Mutational analysis of a minibinder against a bacterial HEAT repeat protein

The target is a bacterial HEAT repeat domain-containing protein, possibly a single domain of it. Its binding site spans several helices and adjoining loops, where hydrophobic patches lie among acidic side chains.

Target sequence: MDHAQWQRIVGALRDVSDIDSAVAAAAELQASASSEDLQRLVALLTDESFFVREAAAWSLSDLGRVDVLPQLLAAYQRGFDEGHDNDGFSAALIDLVQSKSVESQTQLQALATANDSALRENAVWLLEFVRDALDGGAQSR

Starting minibinder, 63 residues: QTRREEFKQKLQEFRQKLTYFRIFFLQNPDLPEEELQELREELREFKQDFFDEFPGFKDFRRR

The two are predicted to dock like this:
């Protein structure tokens, strides 16, 4: 994604004074982001804006980036600590770990032994959805 | 594949509507309580419709 497009999208997510522009920017990021944007997307997971962090999580989920689950779970917990409705972020995480269930199981099992209690609890929670995907292959029919 | 595509489309709609409502509530903190309750009910029903259609997406709340 080119620099001007990126700056417009992120700007609209940080300044949500125009609702329709912010919603469209989140959709545009998800539709236009590719693996070339990985480092920038991961950097957005520490943005001060909840809407920026959530939009980055959706793009990283669509890219199947299981390897950034620690950063995703940190951003997820920050949304709760700030008092946000986190259902959109939850849906991105569930979609990621169910779409990449084998890879996610390995990563989440390791995270379930981390020193950080929120990281452990979030990993244990996501493992339930990984288990459902591995057991319920029939659900995709 | 078609089922997966339909699911992804519904997730996109779910996310867009959630983003819209969350920004709307943020920008309109002084709405009359009656109007706020109507909008909260609309959002609640929308979320419930999503859970009913995709029961494999259980309660999103962390346990």

All structures and outcomes are computed rather than measured, so every verdict on binding is a prediction drawn from a modelled interface. Each trial mutates the best design so far and is compared with it. Mutated residues always belong to the binder, and their contact partners to the target.

1. Q12N+K58R alters Gln12 in helix 1, which hydrogen-bonds to target Gln30, and loop residue Lys58, which grazes Phe129 and Asp132. The pair is predicted to be neutral and is not kept. Asn12 preserves the hydrogen bond and Arg58 finds no steady partner, so little of importance seems to change.

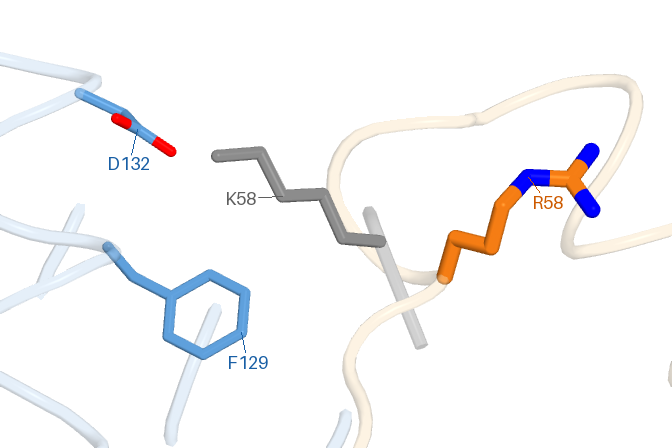
K58R near target Phe129 and Asp132, with the old side chain gray, the new one orange and target residues blue. In every panel, a dashed line is a polar contact in that particular model; the text goes by what most predictions agree on, which may be fewer bonds.

2. In helix 1, R4K+F14Y replaces Arg4, which forms a salt bridge with target Asp95 and a hydrogen bond with Ser99, and Phe14, which rests on Ala91. The modelled interface deteriorates. Lys4 keeps neither bond, perhaps for lack of reach, and Tyr14 only brushes Asp87. Either loss could be responsible.

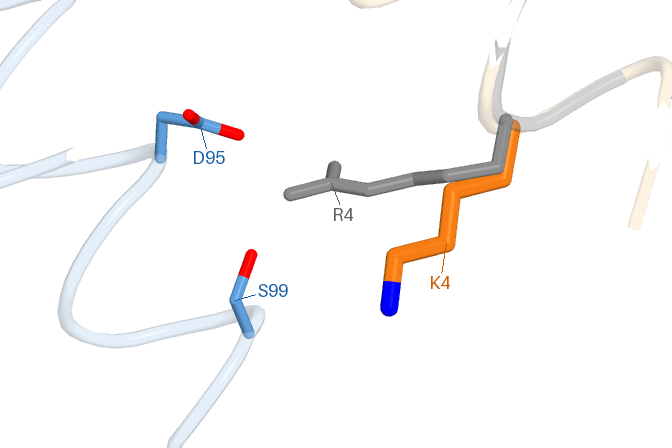
R4K with target Asp95 and Ser99.

3. K8Y+L26R changes two helix 1 residues: Lys8, paired with target Asp62 and Asp95, and Leu26, which lies against Phe51. The combination is predicted to be severely damaging. Tyr8 offers only a hydrogen bond to Asp62, while Arg26 still meets Phe51. Removing a positive charge between acidic residues is a plausible cause, though Arg26 may contribute.

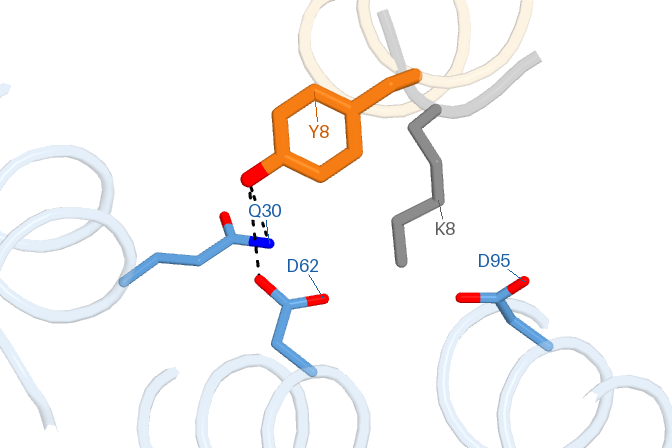
K8Y with target Gln30, Asp62 and Asp95.

4. L11F+R62N replaces Leu11 in helix 1, seated against target Trp58 and Asp95, and Arg62 in the terminal loop, which touches Phe80. This is predicted to be harmful. Phe11 meets Ala91 and Ala92 instead, and Asn62 disengages. The ring may fit poorly into the space leucine occupies beside Trp58.

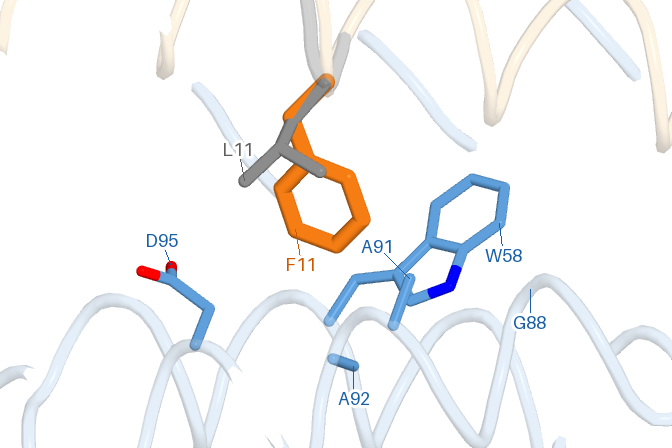
L11F with target Trp58, Ala91, Ala92 and Asp95.

5. R4H+K47A involves Arg4, bonded to target Asp95 and Ser99, and Lys47 in helix 2, which bridges Asp85 and Asp87. The mutations are predicted to be deleterious. His4 has no stable contact, and Ala47 touches Asp87 without pairing charges. New salt bridges from binder Arg22 and Arg61 apparently fail to compensate.

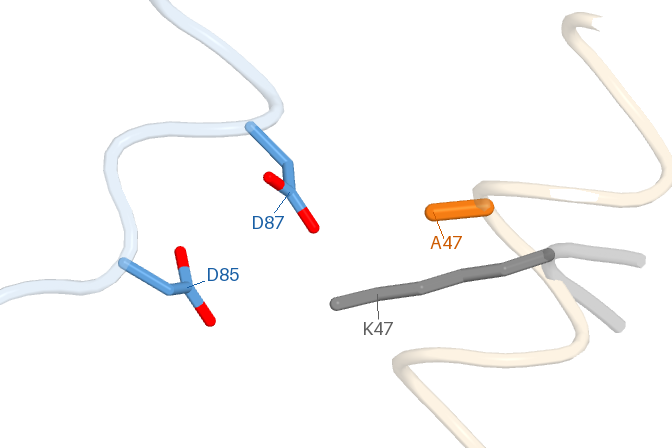
K47A with target Asp85 and Asp87.

6. Y20W+F57D changes Tyr20 in helix 1, which contacts target Ile19, and loop residue Phe57, which covers Ala91, Ile94 and Asp95. The modelled interface deteriorates. Trp20 reaches both Ile19 and Val23, but Asp57 leaves the surface. A carboxylate is probably ill suited to a hydrophobic patch bordered by Asp95.

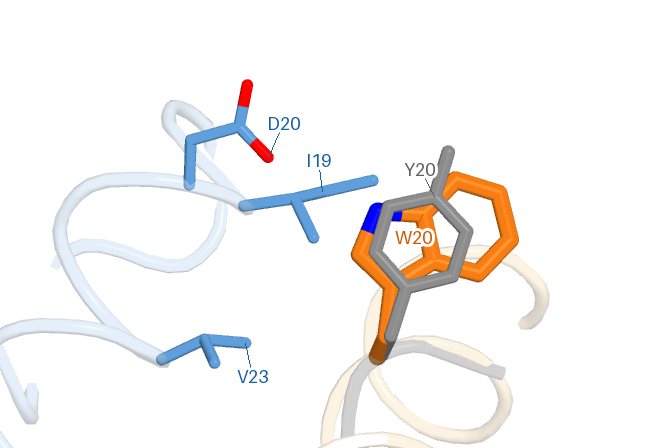
Y20W with target Ile19, Asp20 and Val23.

7. R22F+R62T removes two arginines. Arg22 in helix 1 lies against target Phe50 and Phe51, pairs with Glu54 and hydrogen-bonds to the Asp85 backbone, while Arg62 touches Phe80. The result is predicted to be damaging. Phe22 contacts Phe50, Phe51 and His84, and Thr62 has no lasting partner. Aromatic packing may not repay the lost polar bonds.

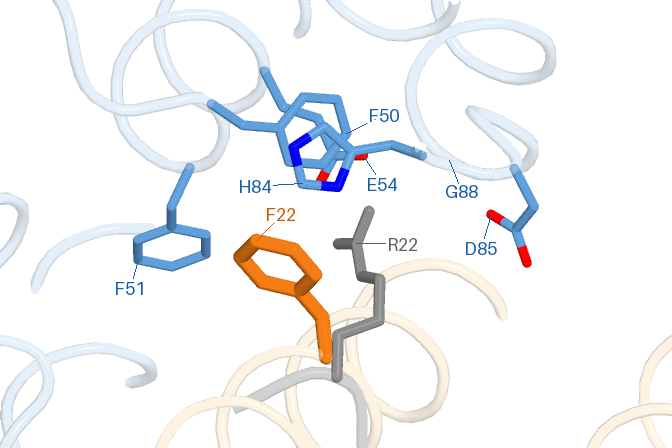
R22F with target Phe50, Phe51, Glu54, His84 and Asp85.

8. I23V+R62F alters Ile23 in helix 1, nestled among target Val16, Ile19 and Phe51, and Arg62 beside Phe80. The modelled interface deteriorates sharply. Val23 trades Val16 for Ala22, Phe62 disengages, and binder Lys8 and Arg15 lose Asp62 and Ala26, respectively. The shorter valine may shift how the helix sits, although its effect is not isolated.

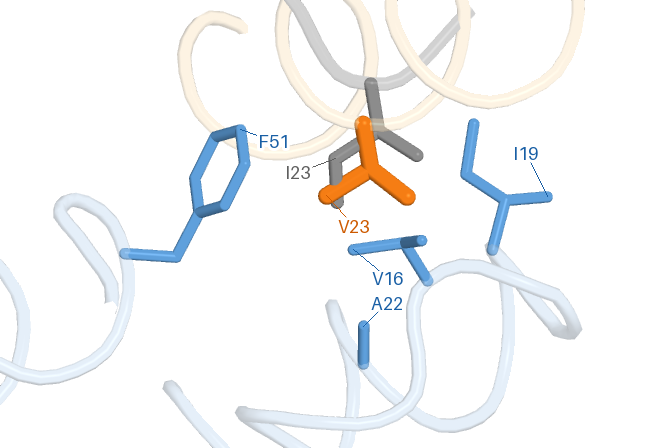
I23V with target Val16, Ile19, Ala22 and Phe51.

9. R22N+G56Q replaces Arg22, engaged with target Phe50, Phe51, Glu54 and Asp85, and loop residue Gly56, which skims Gln98 and Phe129. The pair is predicted to be beneficial and is carried forward. Asn22 loses the salt bridge but retains Phe51 and the Asp85 backbone bond. Gln56 stays peripheral, while binder Asp59 gains a backbone hydrogen bond to target Trp125. A compact polar residue at 22, an adjusted loop, or both could explain the gain.

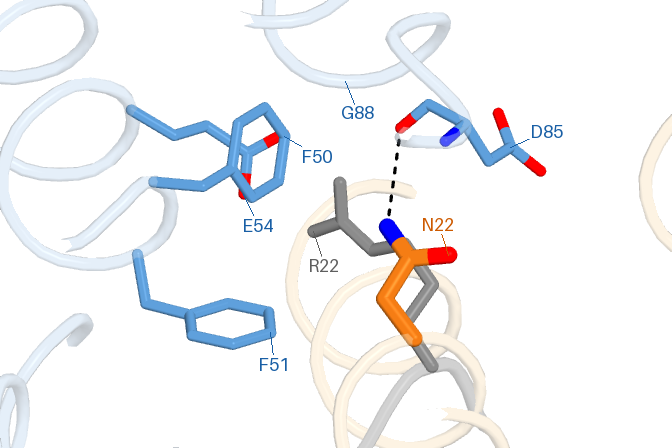
R22N with target Phe50, Phe51, Glu54 and Asp85.

10. F7Y+F60M changes Phe7 in helix 1, which scarcely reaches target Asp95, and loop residue Phe60, which lies over Asp87, Ser90, Ala91 and Ile94. The modelled interface improves, and both mutations are kept. Tyr7 rests against Asp95 and hydrogen-bonds to it, Met60 retains all but Ile94, and binder Thr19 gains a hydrogen bond to target Glu54. The added hydroxyl is a likely contributor, though methionine may share the credit.

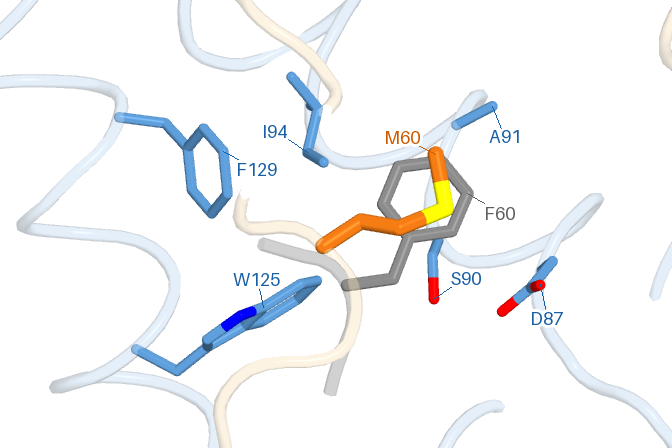
F60M with target Asp87, Ser90, Ala91 and Ile94.

11. Y7D+R63K replaces Tyr7, bonded to target Asp95, and the terminal Arg63, in glancing contact with Gln77 and Phe80. This is predicted to be harmful. Lys63 forms a salt bridge with Glu121, but Asp7 holds no contact. Losing the tyrosine and bringing a like charge near Asp95 probably outweigh the new bridge.

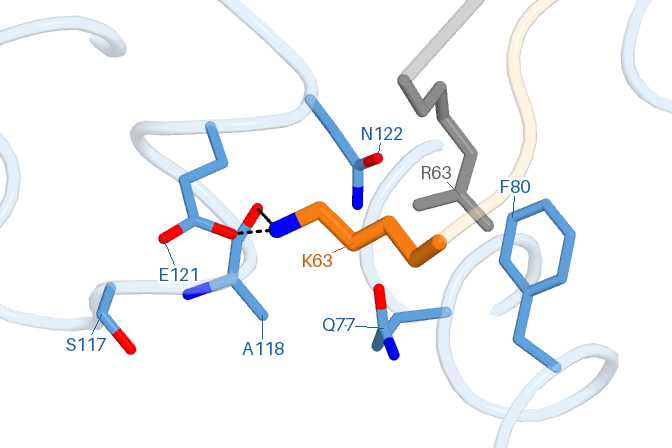
R63K, with the old binder laid onto the new pose, near target Gln77, Phe80 and Glu121.

12. N22Y+M60L alters Asn22, which meets target Phe51 and the Asp85 backbone, and Met60, which covers Asp87, Ser90 and Ala91. Together they are predicted to be deleterious. Both replacements keep those partners, with Tyr22 adding Phe50 and His84, and Leu60 a backbone hydrogen bond to Ser90. Elsewhere, binder Phe14, Thr19 and Lys47 lose Ala91, Glu54 and Asp85, respectively, suggesting that local gains disturb the wider fit.

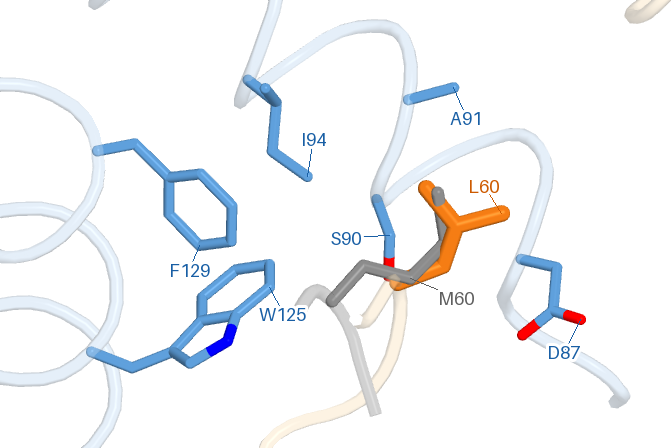
M60L with target Asp87, Ser90 and Ala91.

13. Q12A+R62G trims Gln12, here modelled with a hydrogen bond to target Gln30, and Arg62, now just grazing Trp125. The change is predicted to be harmless but brings no gain and is not kept. Neither new residue makes a steady contact, which implies that both original side chains are dispensable.

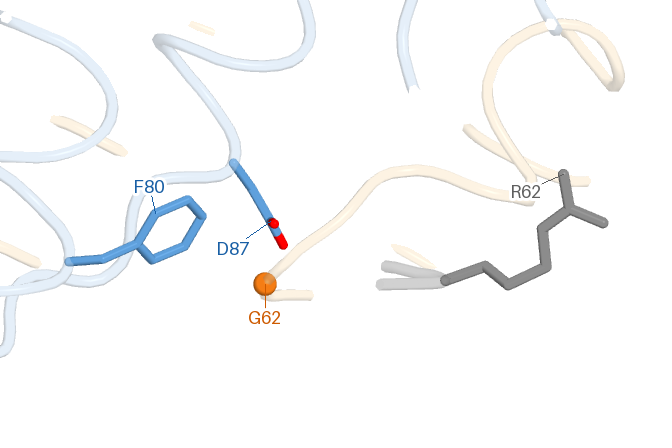
R62G, with the old binder laid onto the new pose, near target Phe80 and Asp87.

14. L11R+Y20I replaces Leu11, against target Trp58 and Asp95, and Tyr20, against Ile19 and Val23. The modelled interface deteriorates. Ile20 keeps both partners, whereas Arg11 leaves Trp58 for salt bridges with Asp62 and Asp95. As with phenylalanine in trial 4, giving up Trp58 may be the cost.

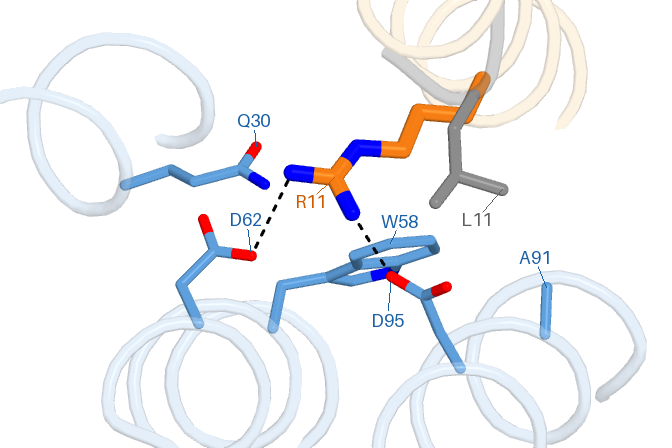
L11R with target Trp58, Asp62 and Asp95.

15. Y20W+R62L changes Tyr20, resting on target Ile19 and Val23, and Arg62, at the edge of Trp125. The pair is predicted to be neutral, leaving the best design so far unchanged. Trp20 covers the same residues, and Leu62 finds no stable partner. This tolerance of tryptophan points to F57D as the likelier problem in trial 6.

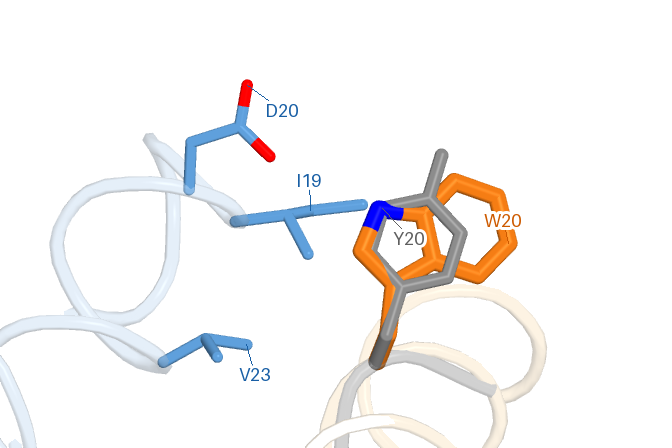
Y20W beside target Ile19, Asp20 and Val23.

16. R15M+N22Y involves Arg15 in helix 1, which lies on target Ala26 and Trp58 and hydrogen-bonds to Gln30 and the Ala26 backbone, and Asn22, beside Phe51 and Asp85. The mutations are predicted to be damaging. Met15 retains only Trp58, and Tyr22 contacts Phe50 and Phe51 without the Asp85 bond. Lost hydrogen bonds may matter, as may bulk at 22.

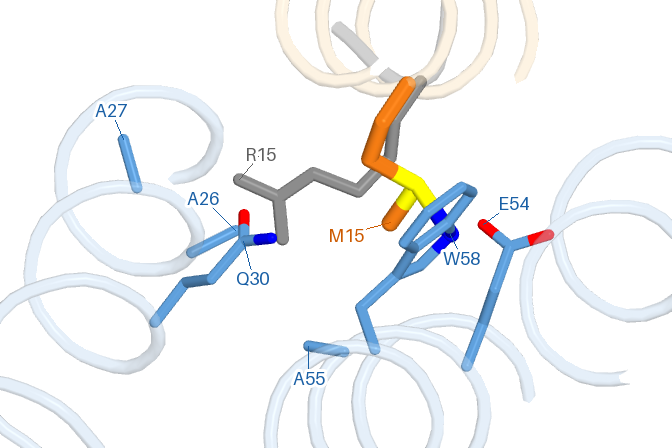
R15M with target Ala26, Gln30 and Trp58.

17. In helix 1, Q16D+F24L replaces Gln16, which touches target Val23, and Phe24, which touches Ile19. The pair is predicted to be advantageous and is retained. Asp16 and Leu24 keep the same partners, so their own contacts do not explain the gain. Binder Phe14 adds target Asp87 and Gly88, and binder Arg15 adds Ala27 while losing its Ala26 bond, hinting that the helix settles differently.

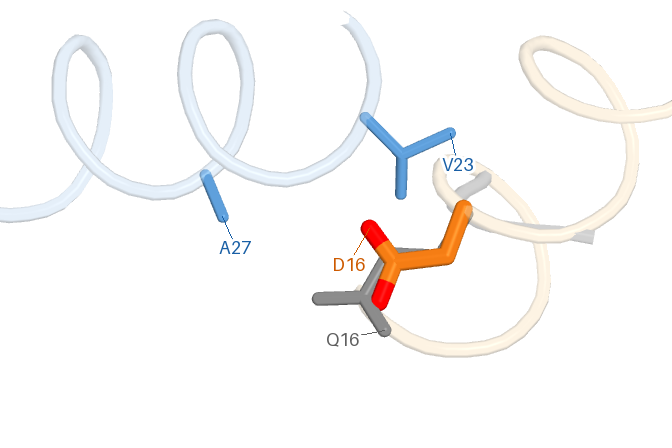
Q16D with target Val23 and Ala27.

18. Y7M+L26P alters Tyr7, hydrogen-bonded to target Asp95, and Leu26, against Phe51. The modelled interface deteriorates. Met7 only brushes Asp95, and Pro26 loses Phe51. The missing hydroxyl and proline's tendency to disrupt helices are both plausible causes.

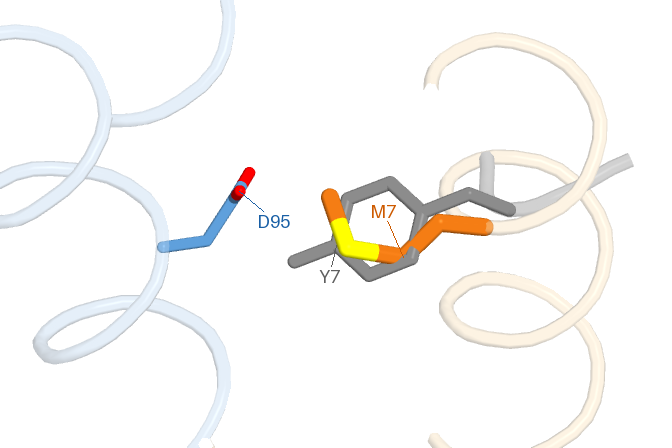
Y7M with target Asp95.

The best design overall comes from trial 17 and carries F7Y+Q16D+R22N+F24L+G56Q+F60M. It is predicted to bind far better than the starting design, and its interface is modelled with confidence.

Final sequence: QTRREEYKQKLQEFRDKLTYFNILFLQNPDLPEEELQELREELREFKQDFFDEFPQFKDMRRR

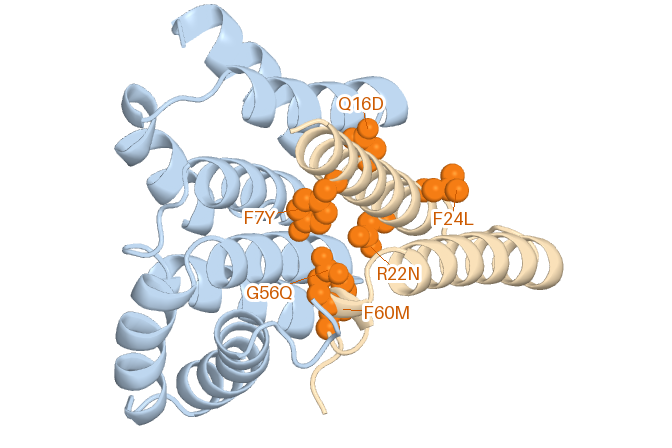
The final complex, with the target pale blue, the binder pale orange and side chains that differ from the start as orange spheres.

The predictions favor an interface carried by binder helix 1, with support from helix 2 and the terminal loop, although paired mutations leave each position's role an inference. Hydrophobic binder residues suit the nonpolar patches: Leu11 on target Trp58, Phe14 on Ala91, Ile23 among Val16, Ile19 and Phe51, Leu26 on Phe51, and Phe57 and Met60 over Ala91 and Ile94. Polar sites favor hydrogen-bond donors and positive charges: binder Tyr7 and Lys8 at target Asp95, Arg15 at Gln30, a compact Asn22 at the Asp85 backbone, and Lys47 at Asp85 and Asp87.

Binder positions 12, 58 and 62 appear permissive, and 20 accepts tryptophan. The predictions disfavor acidic residues at 7 or 57, aromatic rings at 22, larger residues at 11, a shorter one at 23, proline at 26, and loss of the salt bridges from 4, 8 or 47. Extra contacts seem to offer little when they displace these interactions.